Q: The target is a DUF2383 domain-containing protein from Gemmataceae.

Target sequence: MSTATHETMTCDTDALNSLLRGELSAVETYTQAMGKFDDPEVVAELQKIRDEHSRAVRELRDHVITFGGAPAESSEVWGTFTATVTATAKALGPATVLAALRQGEEHGIGAYEDALHNEDIHPDCHRMIRGDLLPACRRHVEGLNHLLGCSHHD

Starting minibinder: PPPSSAALALGGRSLTPYERRVVERQVAYLERVVARHRRRVRLGEAPPSVAHGLPAVARDFLRDMLALD

A: All structures and binding outcomes here are computed predictions, with no experiment behind them.

Q: What does V50F+A51R do to the starting binder?

A: It is predicted to bind better, and becomes the template, the design on which further replacements are made. Neither loop position had a steady contact before. Now Phe50 rests against target Ser18 and Leu19, and Arg51 against Ser18, while binder Pro55 loses target Thr80. Larger side chains plausibly bridge a gap, though the credit cannot be divided.

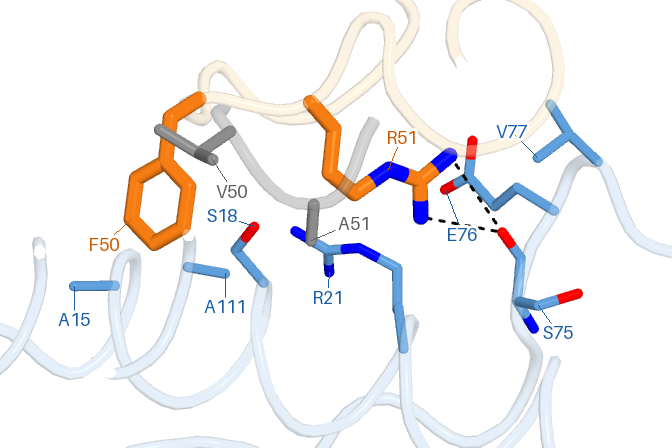
V50F+A51R near target Ser18, Arg21 and Val77, with old side chains gray, new ones orange and target residues blue. In every panel, a dashed line is a polar contact in that particular model; a bond that most other predictions lack is treated as absent in the text.

Q: What about E19I+V23M, in helix 2?

A: Predicted binding is far worse. In the template, Glu19 lies against target Leu92 and Val23 grazes it; the variant has no reliable placement. More hydrophobic side chains beside a leucine evidently guarantee nothing, perhaps because shape matters too.

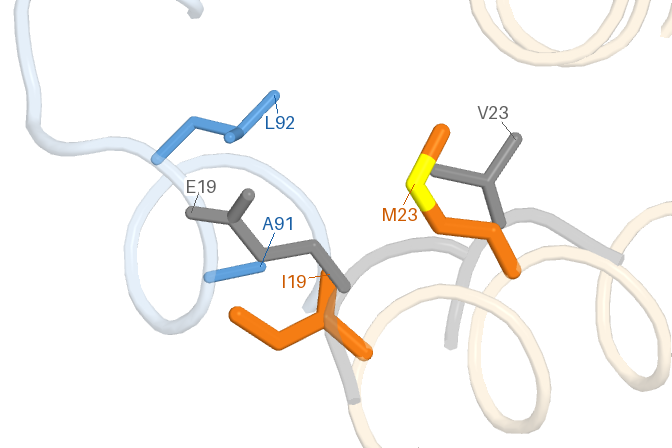
E19I+V23M beside target Ala91 and Leu92.

Q: How does R13M+P47G fare?

A: This variant is predicted to bind far worse, and its position on the target is uncertain. Both sites are in loops, where Arg13 skimmed target Leu92 and Pro47 leaned on target Arg21. Trading rigid proline for flexible glycine may loosen that loop, but either replacement could be responsible.

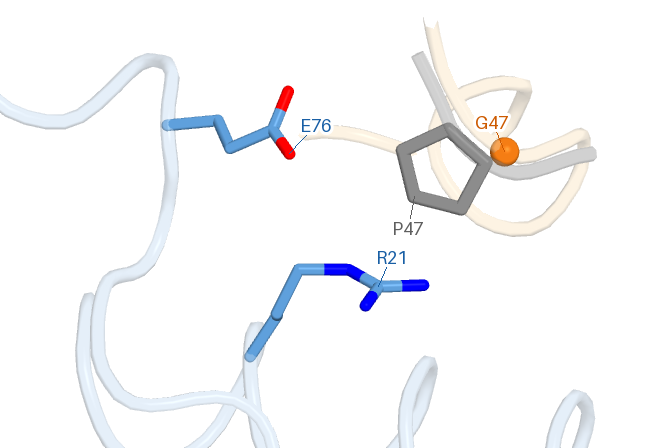
P47G near target Arg21 and Glu76, with the variant overlaid on the template's pose.

Q: And Y18I+F61Q?

A: It is expected to bind far worse, with no dependable bound arrangement. Tyr18 in helix 2 only brushed target Ala91, whereas Phe61 in helix 3 covered target Thr96, Ala99, Ala100 and Gln103. Putting a polar amide on that largely nonpolar patch is the likelier cause, though it is not isolated.

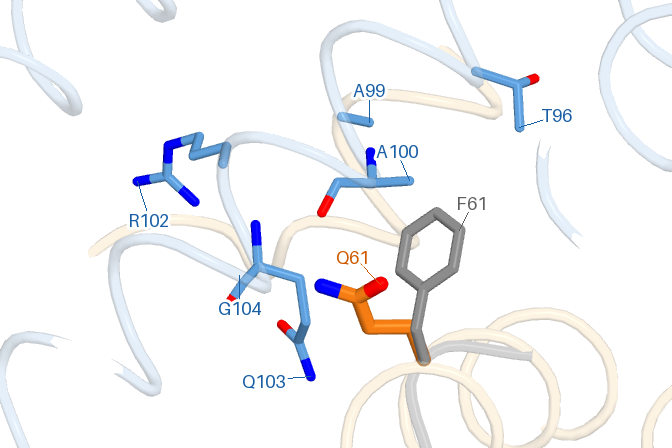
F61Q among target Thr96, Ala99, Ala100 and Gln103, with the variant overlaid on the template's pose.

Q: What happens with S5E+Q26E?

A: The prediction is far worse binding, without a trustworthy complex. Ser5 in helix 1 sat against target Ala99 and Gln103, hydrogen bonding to Arg102 and the Gln103 backbone. Gln26 in helix 2 met target Thr84. Glutamate could pair with arginine in principle, but may be too long for the serine's place.

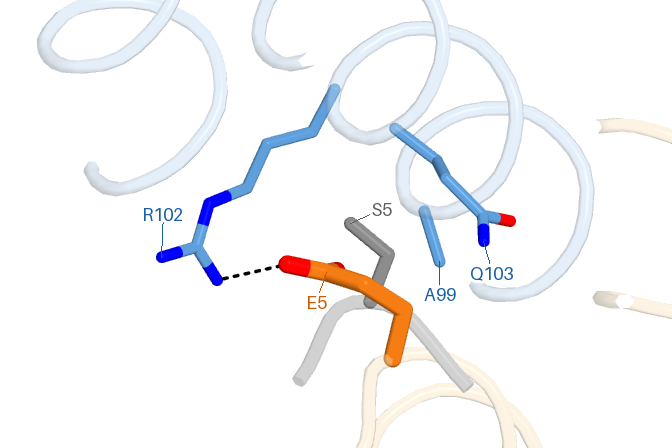
S5E beside target Ala99, Arg102 and Gln103.

Q: How about F61L+L62H, in helix 3?

A: The pair is predicted to bind far worse and cannot be placed with confidence. Leucine keeps position 61 hydrophobic but lacks the broad ring that spanned the target from Thr96 to Gln103. Histidine adds polarity where Leu62 lightly met target Thr88. Either could spoil the fit.

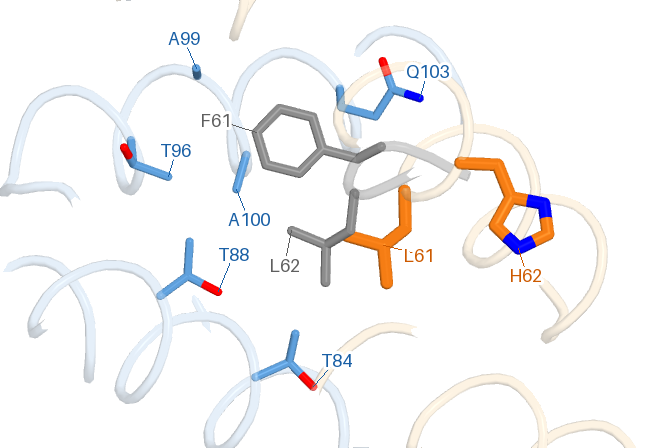
F61L+L62H near target Thr84, Thr88, Thr96 and Ala100, with the variant superimposed on the template's pose.

Q: What does Y29R do alone?

A: Predicted binding is about the same, so the template stays. Tyr29 in helix 2 had no steady partner, and Arg29 just reaches target Ala83 and Thr84, apparently too lightly to matter.

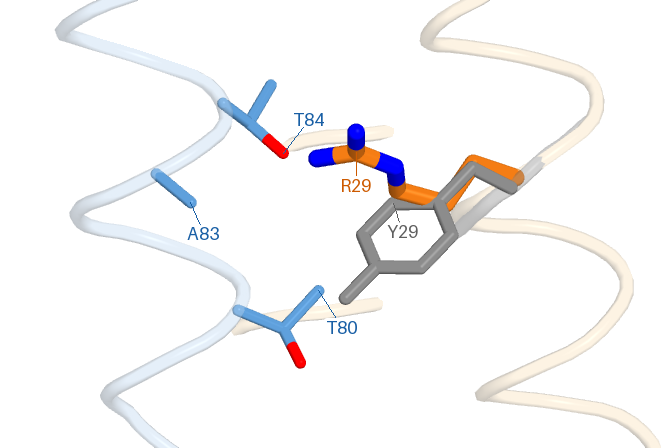
Y29R near target Thr80, Ala83 and Thr84.

Q: And L8I+R51P?

A: This leaves predicted binding essentially unchanged and is not kept. In helix 1, Ile8 sits against target Arg102 and Leu148 just as Leu8 did, as might be expected of similar hydrophobic side chains. In the loop, Arg51's contact with target Ser18 gives way to Pro51 grazing Ser18 and Gly22, which suggests that the arginine is dispensable in this template.

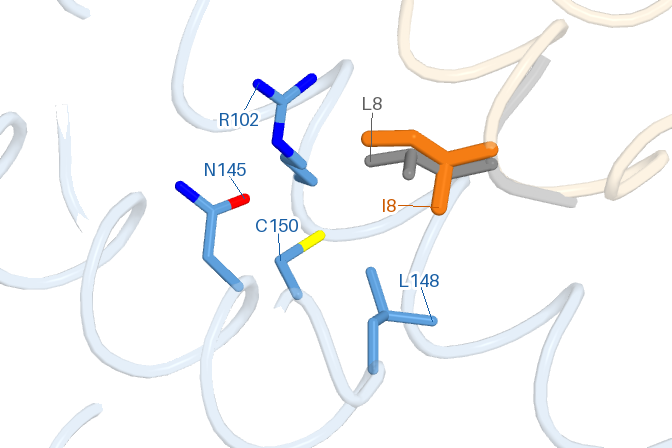
L8I beside target Arg102, Leu148 and Cys150.

Q: What comes of V57A?

A: It is predicted to bind worse. Val57 in helix 3 lay across target Gln103 and His107, and alanine keeps only His107. Binder Gln26 also loses target Thr84. Since this is a lone replacement, valine's extra methyl groups appear to provide useful packing.

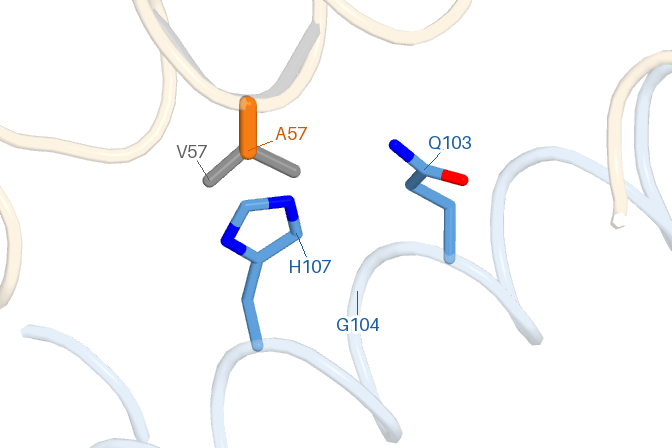
V57A beside target Gln103, Gly104 and His107.

Q: How does S5D+R40K compare?

A: Far worse binding is predicted, and no convincing complex emerges. Lysine keeps the charge of Arg40, a helix 2 residue that only skimmed target Glu76. Suspicion therefore falls on aspartate, which cannot donate a hydrogen bond as Ser5's hydroxyl can and may upset the bonding with target Arg102 and Gln103.

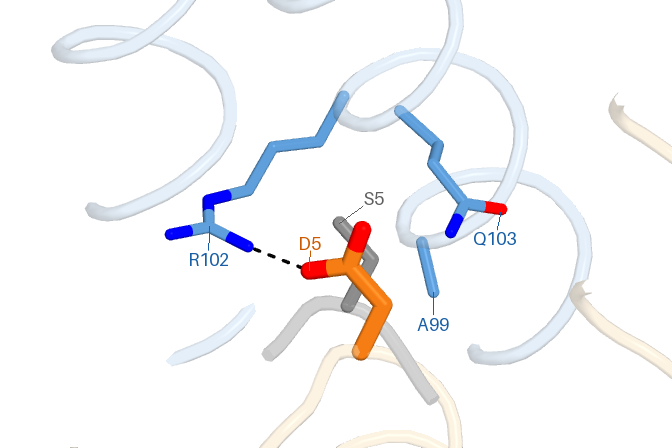
S5D near target Ala99, Arg102 and Gln103.

Q: What about P55F?

A: The variant is expected to bind far worse, with no reliable placement. Pro55 has no steady target contact in the template, so lost contacts do not explain this. Proline may shape the start of helix 3, or the ring may lack room.

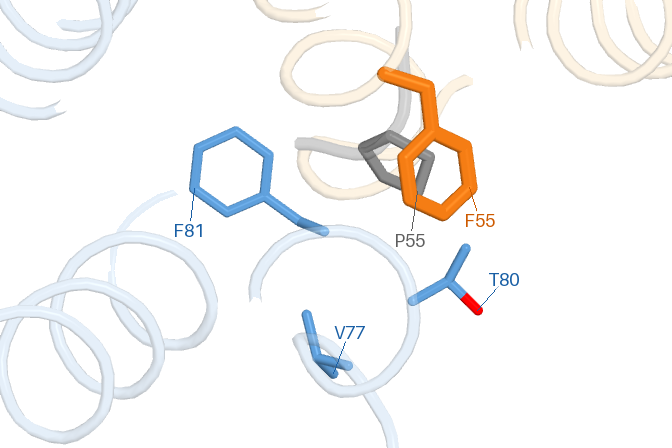
P55F near target Val77, Thr80 and Phe81.

Q: And S5I+L62Q?

A: Modelled binding is far worse, and the bound arrangement is uncertain. Isoleucine has no hydroxyl to offer target Arg102 and Gln103, and glutamine puts a polar group where Leu62 brushed target Thr88. Losing binder Ser5 has repeatedly accompanied a large decline, though always alongside another replacement.

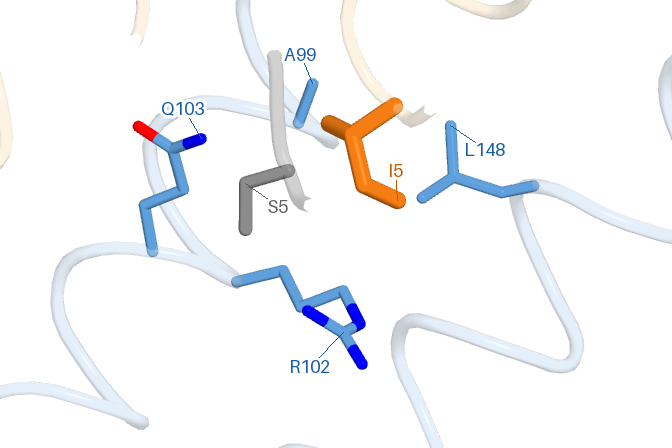
S5I among target Ala99, Arg102, Gln103 and Leu148.

Q: What is the effect of P2Y+A9S?

A: It is predicted to bind worse. Pro2, in the opening loop, grazed target Arg102, and tyrosine adds faint contact with Glu142 and Asn145. In helix 1, Ala9's packing against target Thr96 becomes a hydrogen bond from Ser9, and binder Ser5 gains one to the target's Ala99 backbone. These gains do not explain the decline; possibly the new bonds fail to repay the cost of removing water from polar groups.

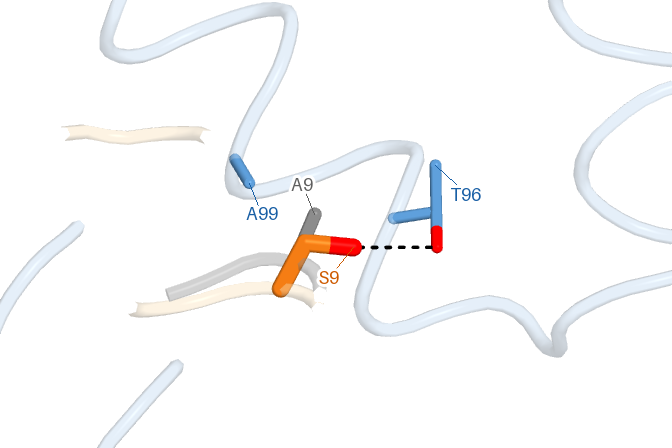
A9S beside target Thr96 and Ala99.

Q: How does H52G+G53F do?

A: Better binding is predicted, and this becomes the template. Neither loop residue had a steady partner; now Gly52 brushes target His107 and Phe53 lies against target Val77. Binder Arg51 gains target Gly110, Ser5 bonds to the target's Ala99 backbone, and Leu8 shifts from target Leu148 to Cys150. The ring suits a nonpolar neighbor, and glycine may let the loop turn, but their effects are not separated.

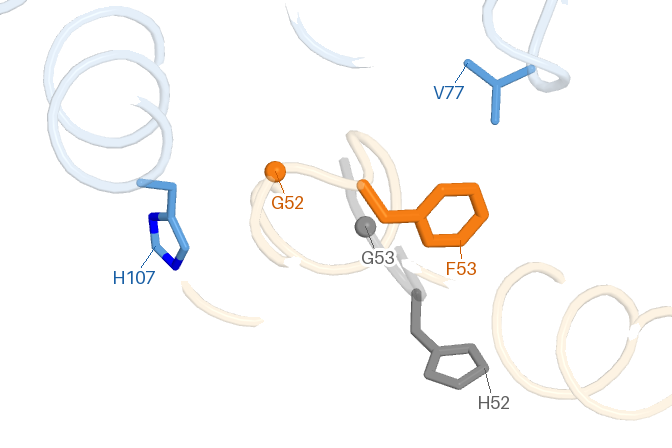
H52G+G53F near target Val77 and His107, with the old binder overlaid on the new pose.

Q: What does L62F do?

A: It is predicted to bind better and is carried forward. Leu62 in helix 3 only skimmed target Thr84 and Thr88, while Phe62 settles against Thr84. Binder Val23 and Val33 gain packing with target Leu92 and Thr80 respectively, and Val57's backbone bonds to target Gln103. Binder Ala58 loses target Phe81, and Met65 loses target Leu92. The larger ring seems to fill space and adjust how the helices sit.

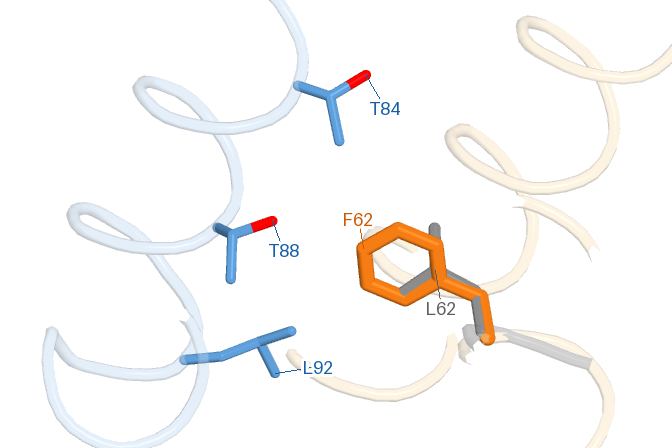
L62F near target Thr84, Thr88 and Leu92.

Q: And L15K+A46E?

A: Predicted binding is far worse. These loop positions lightly met target Leu92 and Glu76 respectively, and neither new residue holds a contact. Binder Ala58 regains target Phe81, but Ala9, Val23 and Gln26 lose their links to target Thr96, Leu92 and Thr84. Lysine may suit the nonpolar Leu92 poorly, and Glu76 may repel the new glutamate.

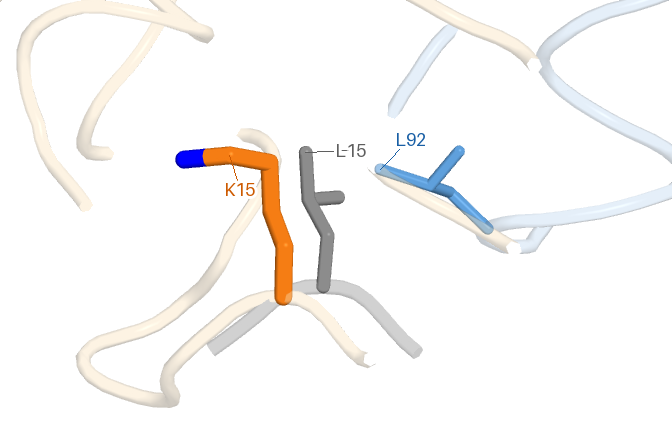
L15K beside target Leu92.

Q: What happens with Y29R+L54S?

A: The variant is predicted to bind better and becomes the template. Tyr29 by now rested on target Thr80; Arg29 hydrogen bonds to that residue's backbone and to target Thr84, which loses its bond with binder Gln26. In the loop, Ser54 grazes target Phe81 as leucine did, Pro48's backbone bonds to target Arg21, and Phe50 gains target Ser25 and Ser75. Y29R alone was neutral earlier, so the gain may come from Ser54, the changed template or the combination.

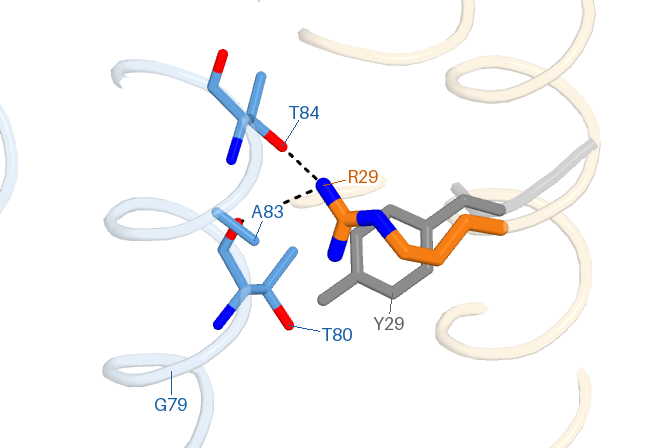
Y29R near target Gly79, Thr80, Ala83 and Thr84.

Q: How about L8F+P55K?

A: It is expected to bind far worse, without a credible docked position. Leu8 in helix 1 fitted against target Arg102 and Cys150, and Pro55 in helix 3 against target Val77. The ring may be too bulky, and the result also fits the earlier suggestion that this proline sets the local shape.

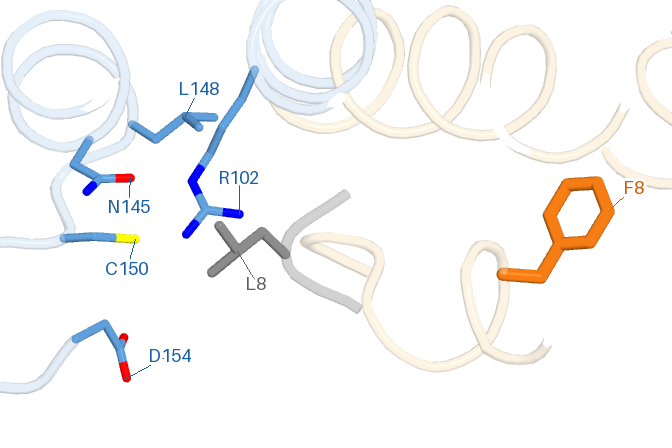
L8F near target Arg102, Leu148 and Cys150, with the variant overlaid on the template's pose.

Q: And V23F+M65D?

A: The prediction is far worse binding, with no dependable complex. Val23 in helix 2 lay against target Leu92, and Met65 in helix 3 against target Thr96. Phenylalanine may crowd the first site, while aspartate puts a short, charged group where a long, nonpolar one fitted.

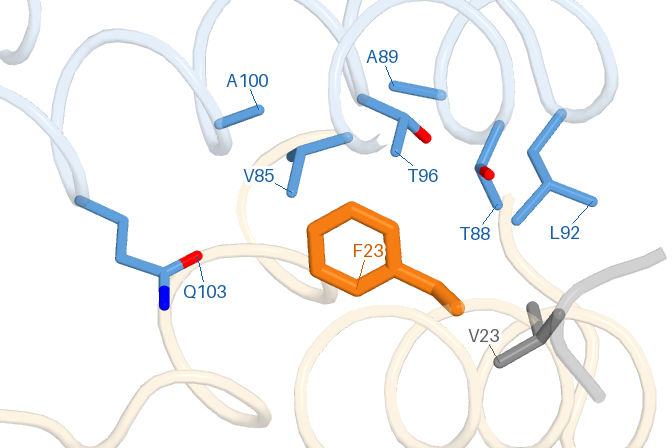
V23F near target Thr88, Leu92 and Thr96.

Q: Which design is best overall?

A: The template carrying V50F+A51R, H52G+G53F, L62F and Y29R+L54S. It is predicted to bind far better than the start, with a confidently modelled interface.

Final sequence: PPPSSAALALGGRSLTPYERRVVERQVARLERVVARHRRRVRLGEAPPSFRGFSPAVARDFFRDMLALD

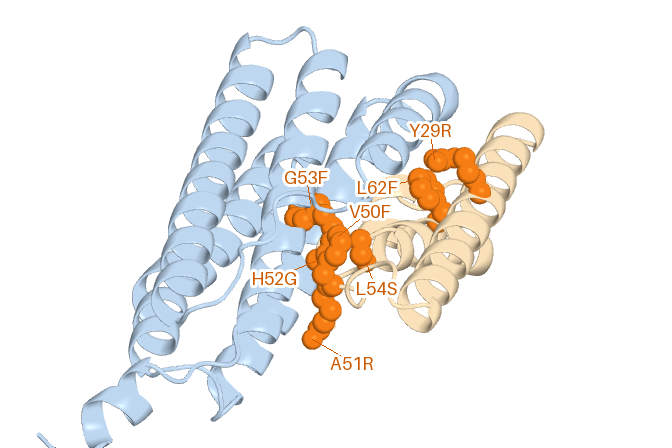
The whole final complex, with the target pale blue, the binder pale orange and side chains that differ from the start as orange spheres.

Q: What does this target want from a binder?

A: The predictions favor aromatic rings in the loop before helix 3. In the final design, Phe50 nestles among target Ser18, Arg21, Gly22, Ser25, Ser75 and Val77. Phe53 has left Val77 for a site lined by target Ser25, Ala26, Thr29, Tyr30, Leu101, Gly104 and Glu105. On helix 3, they favor valine over alanine at 57 and phenylalanine over leucine at 62, both supported by lone replacements, along with keeping Phe61 over target Ala99 and Ala100. Moderate nonpolar side chains at binder positions 8, 23 and 65 complete the packing.

The favored polar residues have specific partners: small Ser5 bonds to target Arg102, Gln103 and Glu106, long Arg29 reaches target Thr80 and Thr84, and Arg51 forms a salt bridge with target Asp114.

The predictions argue against replacing binder Pro55. With less certainty, because the replacements came in pairs, they also discourage losing Ser5, Pro47 or Phe61, making position 62 polar, adding bulk at 8 or 23, and putting charge at 15, 46 or 65.